# Fitting a helical minibinder to a plastocyanin-like domain

How can a helical protein cover a surface on which greasy side chains lie among charges and exposed backbone? Burying hydrocarbon is favorable, but a polar group stripped of water needs a new partner. This was the problem posed by a bacterial plastocyanin-like domain-containing protein.

Target sequence: MFTVSVDREERVKMTLPQRLTTIPRYRETDAVNAPSPRTFTLDMTMRRGWTINGRTFEMTAVADDEKVRLGDLEVWSFINQGGRGGMGMGMGMGGMSQPHPMHVHGLQFQVLRRQVEPAWQSLWDTLGPGFVDEGWHDTVLVMPGERVDILLRFTDFEGWYLYHCHILEHEDMGMMRNYRVVAS

Starting binder, 91 residues: HHFFYEFFDLFQRFFKYADEDNFDKKFEEMFDYFDKKFGDSDDEEFSKRYKYYSKRFRKAFKAAKKFFKDNGNFRMFYMFFFQFFYQFFSS

Predicted starting complex, target first:
């Protein structure tokens, strides 16, 4: 279905089909790192709590693997290691297998794919109908035992940006990091 | 979306006093209320999109109930569905 609105400067205007043509999308093949995505392992440690790549929030800290170039399109992989140690989500306080809705500041991204460990497949089959992965997002739910690949482009400005688990308790415990957009 | 803040406020109010004994009823009440509020809104395109995903959320809710009763707790169930709606209303 399309809508036509008319005045002297807008005599013909058509709205293209919502799903295929009205939302520009990036192509994964244009990513500078497609064969080897930038990875972010989401994990719990006894000493540091909830971490991203073994790190917690430090006000201005940026690791080498958290630096990206202005204008680049990249694939990022969030990896929630739910199968390590065989622990389920109901095992004790703060169990090792929890979901993480990951929020990235400064942009919106596309969700490319989800990959799930065999041990978690039945849960994913159960929850899969609830995922809203189409379109543009600033947050993506990463389930235990899941790898989620996203496609994002650093288009605005050089600078320091946050990315973090959007669960307030995890964020307060420091499950948050900076990434830095540098000159290309 | 301007409905995002209404969703956020309503979702929190539905589950303010939720527990392991009443969460099923609370979720069903929320789904019924959300279906009327967002599924029958004046914005027909939004309401069609809401109805499509609401069916998927209800299907996920029915399928996940036993799993969370057996392996999880109410808080985990709350976080999954909060995020499902968050992704819908923020996109």

Nothing was measured in a laboratory; the structures and outcomes were all computed.

The starting binder engaged the target through helices 3 and 4. Binder Phe80 rested on target Pro99, Leu127 and Met143, while binder Tyr53 hydrogen-bonded to target Glu134. Each trial mutated the working design, the best so far, and only predicted improvements were carried forward.

## Trial 1: Met76→Leu

Given Met76→Leu, the binder was predicted to bind worse. In helix 4, methionine had packed against target Pro99. Branched leucine may have fitted less well than that flexible chain, but the variant had no reliable pose in which to check.

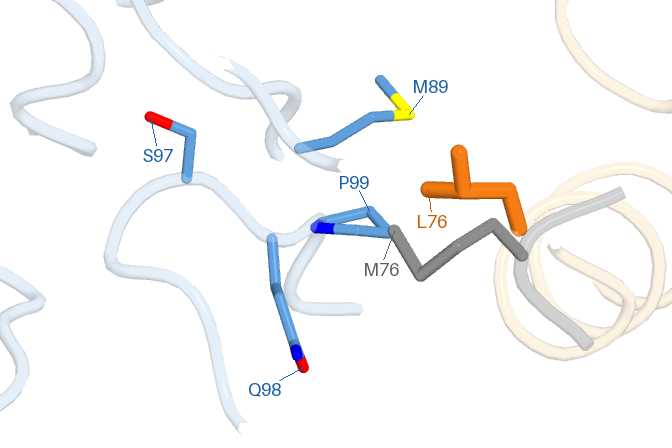
Met76→Leu laid onto the earlier pose near target Gln98 and Pro99, with the old side chain gray, the new one orange and target residues blue. These views use one predicted model apiece and draw its polar contacts as dashes; the text goes by what most predictions agree on, which may be fewer bonds.

## Trial 2: Tyr53→Asn, Phe80→Tyr, Tyr86→Trp

Predicted binding dropped with Tyr53→Asn, Phe80→Tyr and Tyr86→Trp, and no dependable pose emerged. Asparagine removed a helix 3 ring that had touched target Val132 and Glu134. In helix 4, Tyr80 brought a hydroxyl to a hydrophobic patch, and Trp86 enlarged a residue that had lain against target Thr139. Any of these could have been responsible.

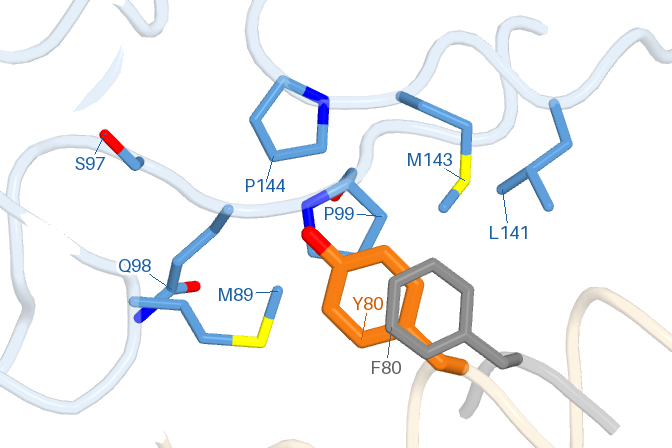
Phe80→Tyr laid onto the earlier pose near target Pro99, Leu141 and Met143.

## Trial 3: Tyr52→Leu, Ala63→Val, Asn71→Ser

By the model's reckoning, Tyr52→Leu, Ala63→Val and Asn71→Ser made a weaker binder, one it could not place with confidence. Of these helix 3 residues, only Ala63 had even grazed the target, at Thr126, so the contacts did not explain the loss.

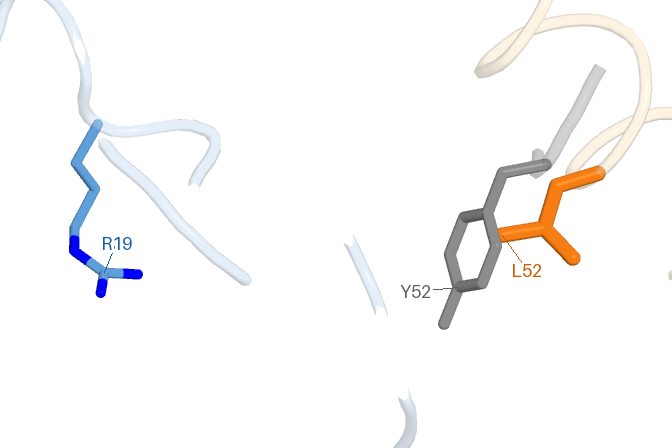
Tyr52→Leu near target Arg19.

## Trial 4: Gly72→Asp

Relative to the working design, Gly72→Asp was expected to bind worse. This loop glycine had no lasting target contact, and the variant's pose was uncertain. Glycine permits backbone angles that other residues resist, so the turn between helices 3 and 4 may have suffered.

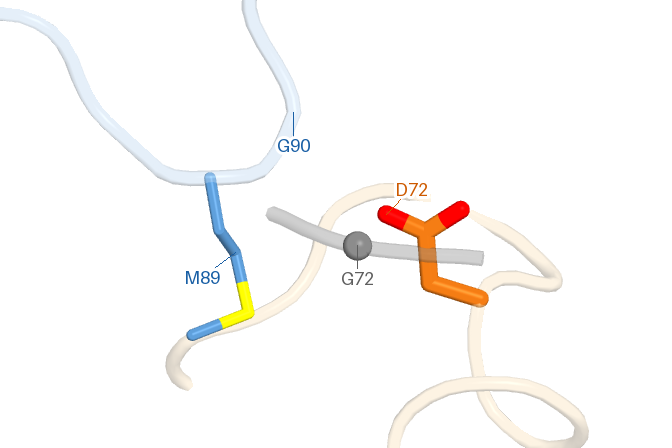
Gly72→Asp laid onto the earlier pose near target Met89 and Gly90.

## Trial 5: Lys48→Glu, Phe88→Met

With Lys48→Glu and Phe88→Met, the modelled grip was tighter, and both mutations were kept. Neither the helix 3 charge reversal nor the helix 4 methionine made a steady contact, although Phe88 had brushed target Val132. Instead the binder shifted, bringing its Phe4 and Tyr5 against target His166, with a hydrogen bond from Tyr5. The benefit seemed indirect and could not be assigned to either mutation.

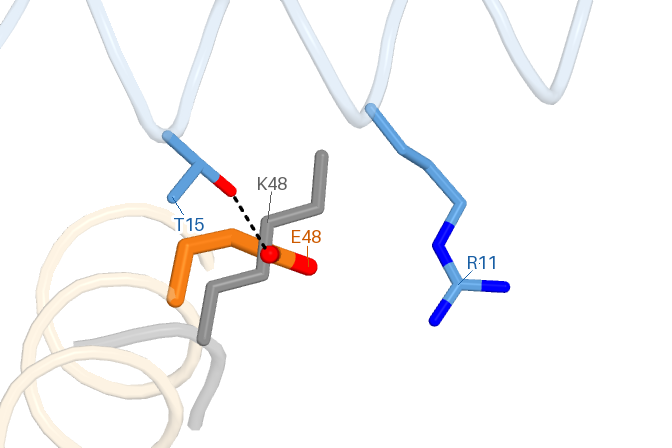
Lys48→Glu near target Arg11 and Thr15.

## Trial 6: Asp24→Glu

Asp24→Glu was a predicted gain for binding and joined the working design. This helix 2 position stayed clear of the target, although binder His1 newly packed on target His166. Glutamate generally suits helices better than aspartate, which might have steadied the binder.

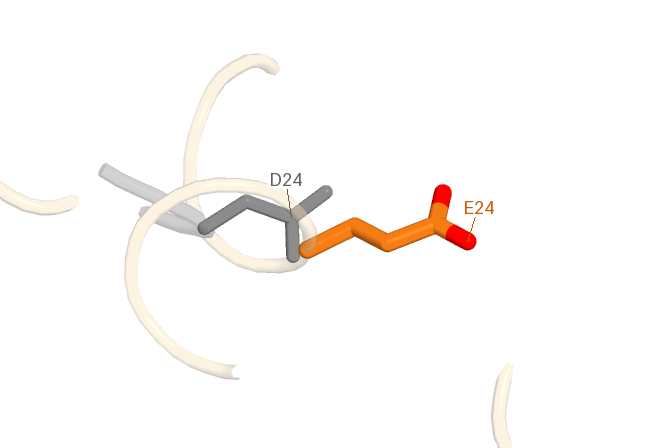
Asp24→Glu, with no target residue close enough to draw.

## Trial 7: Arg58→Lys

Given Arg58→Lys, the binder was expected to bind about as before, so arginine stayed. The helix 3 mutation preserved the positive charge, and neither side chain engaged the target. Binder His1 lost its packing on target His166, apparently at little cost.

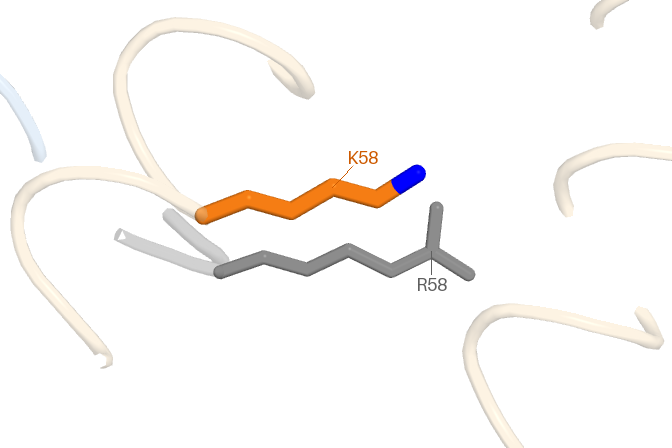
Arg58→Lys, with no target residue in drawing range.

## Trial 8: Phe67→Lys, Phe84→Asn, Ser91→Gln

Computed binding rose with Phe67→Lys, Phe84→Asn and Ser91→Gln, and all were carried forward. In helix 3, Phe67 had packed on target Met89, Trp120 and Leu123; in the shifted pose, lysine hydrogen-bonded to target Ser122. In helix 4, Phe84 had lain against target Val132, whereas asparagine bonded to that residue's backbone and also touched target Gly130 and Phe131.

At the binder's C-terminus, serine had only skimmed target Trp136. The longer glutamine reached the backbone of target Glu134 and packed on target His137. Amides can both donate and accept hydrogen bonds, which plausibly suited this exposed loop, though no mutation was tested alone.

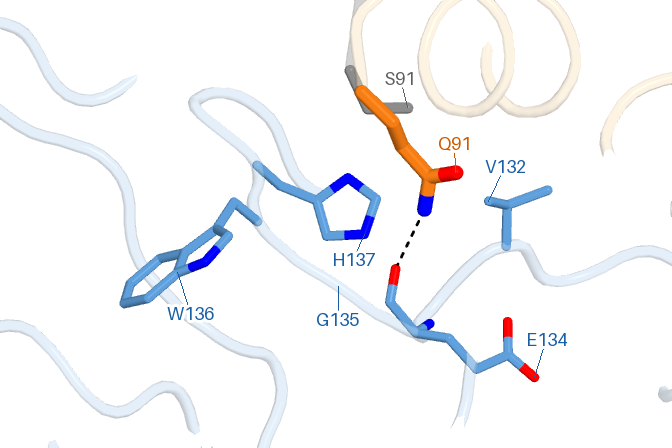
Ser91→Gln near target Glu134, Trp136 and His137, with the old binder laid onto the new pose.

## Trial 9: Arg56→Lys, Phe80→Ile

The model judged the variant with Arg56→Lys and Phe80→Ile a far weaker binder. From helix 3, arginine had hydrogen-bonded to the backbone of target Pro129 and Phe131 and formed a salt bridge with target Glu134. Of those bonds, lysine kept only the one to Phe131, perhaps because its tip lacks arginine's broad array of donors.

Ile80 still touched target Leu127, Gly130 and Phe131, but lost the phenylalanine's reach to target Leu141 and Met143. The binder shifted, and its Tyr53 also let go of target Glu134.

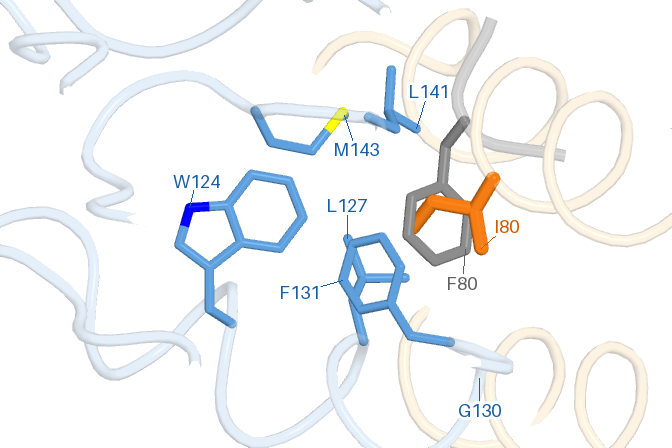
Phe80→Ile among target Leu127, Phe131, Leu141 and Met143.

## Trial 10: Leu10→Val, Ala63→Lys, Gly72→Glu

Compared with the working design, Leu10→Val, Ala63→Lys and Gly72→Glu were predicted to bind far worse, leaving no trustworthy pose. Leu10 in helix 1 and Gly72 had made no steady target contact, and Ala63 had only grazed target Thr126. Replacing the loop glycine echoed trial 4, but its share of the loss was unknown.

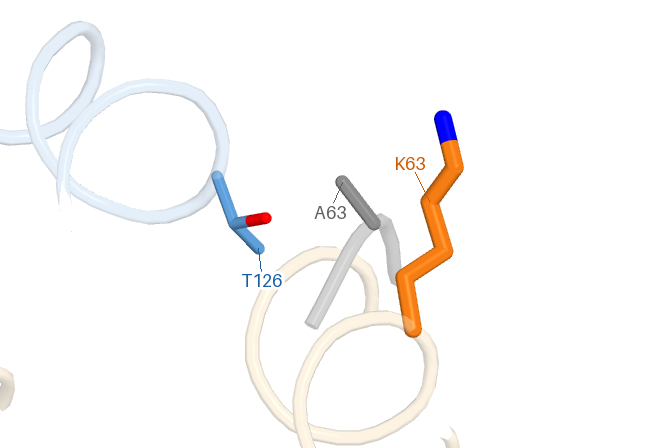
Ala63→Lys beside target Thr126.

## Trial 11: Glu6→Leu, Tyr50→Asn

The predicted grip with Glu6→Leu and Tyr50→Asn was much looser, and the pose was unresolved. Neither position, in helices 1 and 3 respectively, had held the target. Contacts offered no explanation, though the binder's own packing may have been disturbed.

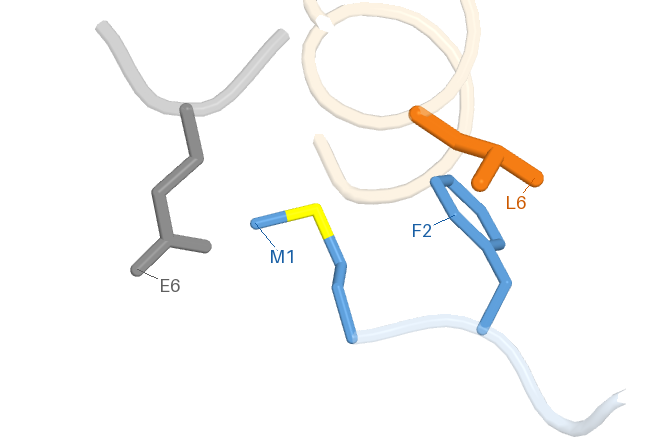
Glu6→Leu laid onto the earlier pose near target Met1 and Phe2.

## Trial 12: Phe3→Tyr, Ala60→Phe

Phe3→Tyr with Ala60→Phe was a computed loss for binding. In helix 1, tyrosine gave up the phenylalanine's contact with target Phe2. In helix 3, Phe60 retained alanine's packing on target Leu127 and Pro129 and added target Gly130. However, the binder moved, and its His1 lost hydrogen bonds to target His103 and His166. The larger ring may have forced that move, despite touching more of the target.

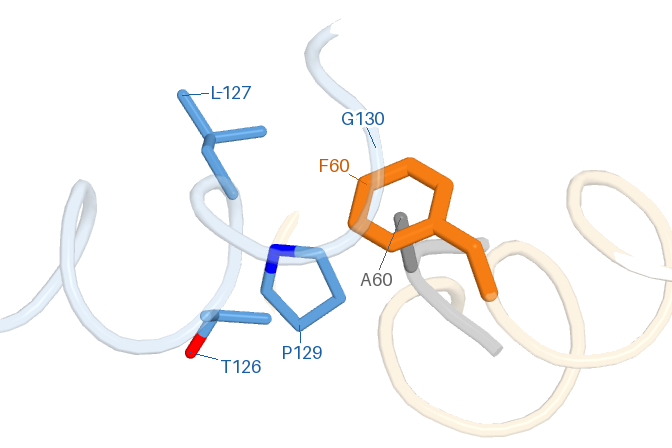
Ala60→Phe beside target Leu127, Pro129 and Gly130.

## Trial 13: Glu45→Asp, Arg49→Leu, Gln87→Asn

Given Glu45→Asp, Arg49→Leu and Gln87→Asn, the binder was predicted to bind better, and this became the working design. In helix 3, Asp45 just reached target Arg19, where glutamate had made no steady contact. Arg49 had rested on target Leu16; leucine instead packed on target Pro17 and Leu20, a reasonable match for its hydrocarbon. Binder Glu48 also met target Pro17 as the pose shifted.

In helix 4, the shorter Asn87 exchanged glutamine's backbone hydrogen bonds to target Val132 and Leu141 for one to target Thr139, and packed on target His137. The individual contributions remained unresolved.

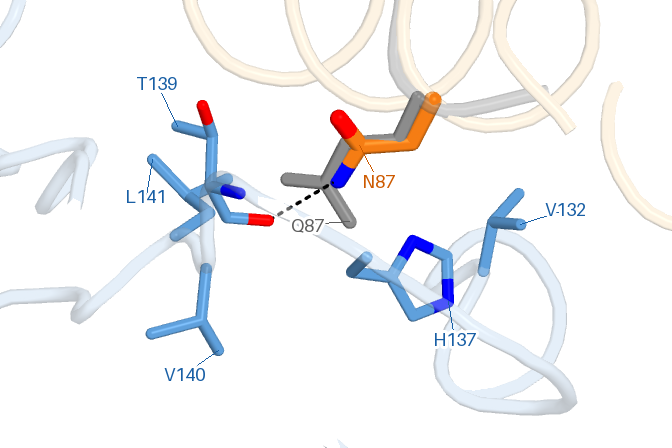
Gln87→Asn near target Val132, His137, Thr139 and Leu141.

## Trial 14: Arg56→Lys, Ala63→Lys, Phe80→Ile

Modelled binding fell steeply with Arg56→Lys, Ala63→Lys and Phe80→Ile. Neither lysine held the target, so arginine's backbone bonds and salt bridge were gone. Ile80 picked up target Trp124 but again missed target Leu141 and Met143. In the altered pose, binder Leu49 also left target Pro17 and Leu20.

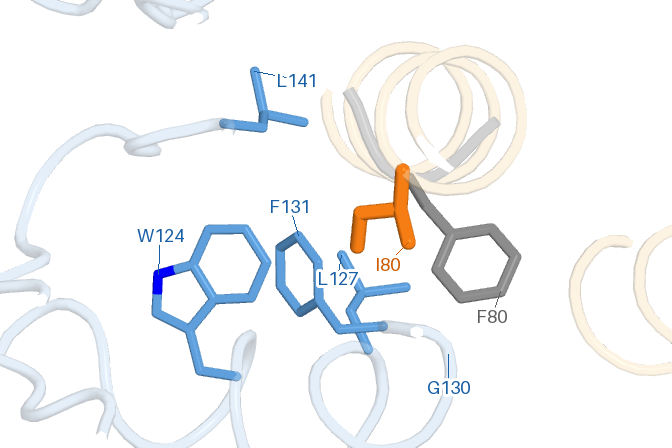
Phe80→Ile near target Trp124, Leu127, Phe131 and Leu141, with the old binder laid onto the new pose.

## Trial 15: Lys59→Glu, Phe80→Tyr, Met88→Tyr

In the model's estimate, Lys59→Glu, Phe80→Tyr and Met88→Tyr gave a much weaker binder, with no convincing pose. Lys59 in helix 3 had packed on target Pro129, and Met88 by now touched target Val132. As in trial 2, burying a hydroxyl at position 80 may have been costly, but the accompanying mutations prevented a firm conclusion.

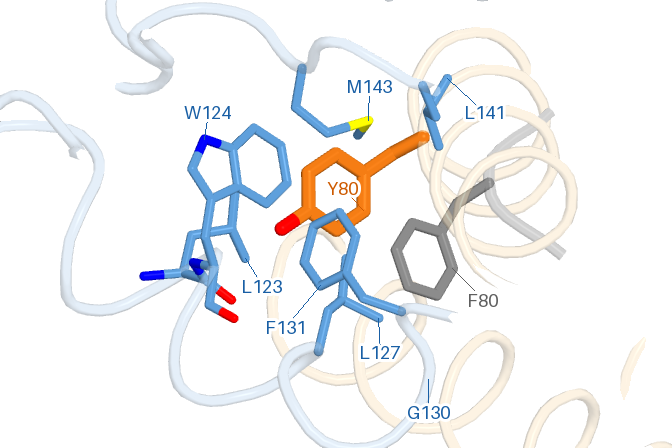
Phe80→Tyr laid onto the earlier pose near target Leu127, Phe131, Leu141 and Met143.

## Trial 16: Ala63→Lys

Against the working design, Ala63→Lys was expected to bind about equally well, and it was not adopted. Lysine packed on target Thr126, which alanine had only brushed, without evident benefit. This pointed to Arg56→Lys, Phe80→Ile or both as the source of the loss in trial 14.

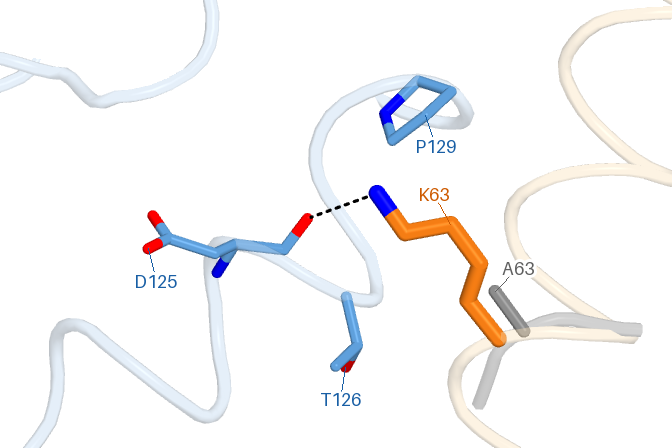
Ala63→Lys near target Asp125, Thr126 and Pro129.

## Trial 17: Arg at 49, Met at 68, Ile at 80

With Leu49→Arg, Phe68→Met and Phe80→Ile, the computed grip was looser. Arg49 traded packing on target Pro17 and Leu20 for a place near target Arg19, where like charges could repel. In helix 3, Met68 lost the ring's contacts with target Leu123 and Leu127. As the binder shifted, Ile80 retained only target Leu127 and Phe131. Each mutation thus gave up hydrophobic contact, and any could have contributed.

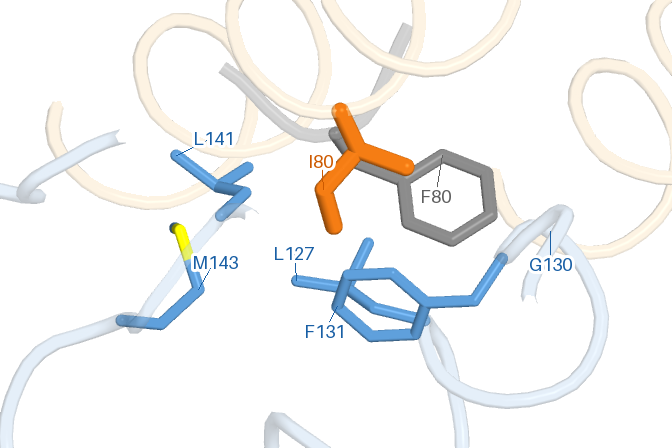
Phe80→Ile near target Leu127, Phe131, Leu141 and Met143, with the old binder laid onto the new pose.

## The resulting design

The best design came from trial 13 and carried Asp24→Glu, Glu45→Asp, Lys48→Glu, Arg49→Leu, Phe67→Lys, Phe84→Asn, Gln87→Asn, Phe88→Met and Ser91→Gln. It was predicted to bind far better than the starting binder, with a confidently modelled interface.

Final sequence: HHFFYEFFDLFQRFFKYADEDNFEKKFEEMFDYFDKKFGDSDDEDFSELYKYYSKRFRKAFKAAKKKFKDNGNFRMFYMFFFQNFYNMFSQ

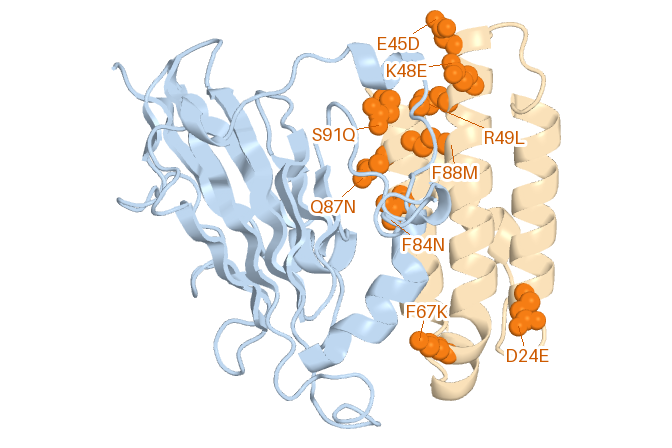
The whole final complex, with the target pale blue, the binder pale orange and side chains that differ from the start as orange spheres.

## What this target wants from a binder

The predictions favored a hydrophobic center, with binder Phe80 spanning target Leu127, Phe131, Leu141 and Met143. Around it, flexible binder Met76 lay on target Pro99, binder Phe68 covered target Leu123 and Leu127, and small binder Ala60 sat against target Pro129. Farther out, binder Leu49 and Tyr52 met the nonpolar patch around target Pro17.

Along the target loop from Pro129 to Thr139, the favored designs supplied hydrogen-bonding partners. Binder Arg56 bridged backbone and target Glu134, binder Tyr53 bonded to the same glutamate, and amides at binder positions 84, 87 and 91 engaged the backbone. Binder Lys67 bonded to target Ser122 and Thr126. Most of these preferences were inferred from grouped mutations.

The predictions argued most directly against leucine at binder position 76 and aspartate in place of Gly72. Less directly, they disfavored isoleucine or tyrosine at 80, lysine at 56, a bulky ring at 60, and a positive charge at 49 beside target Arg19.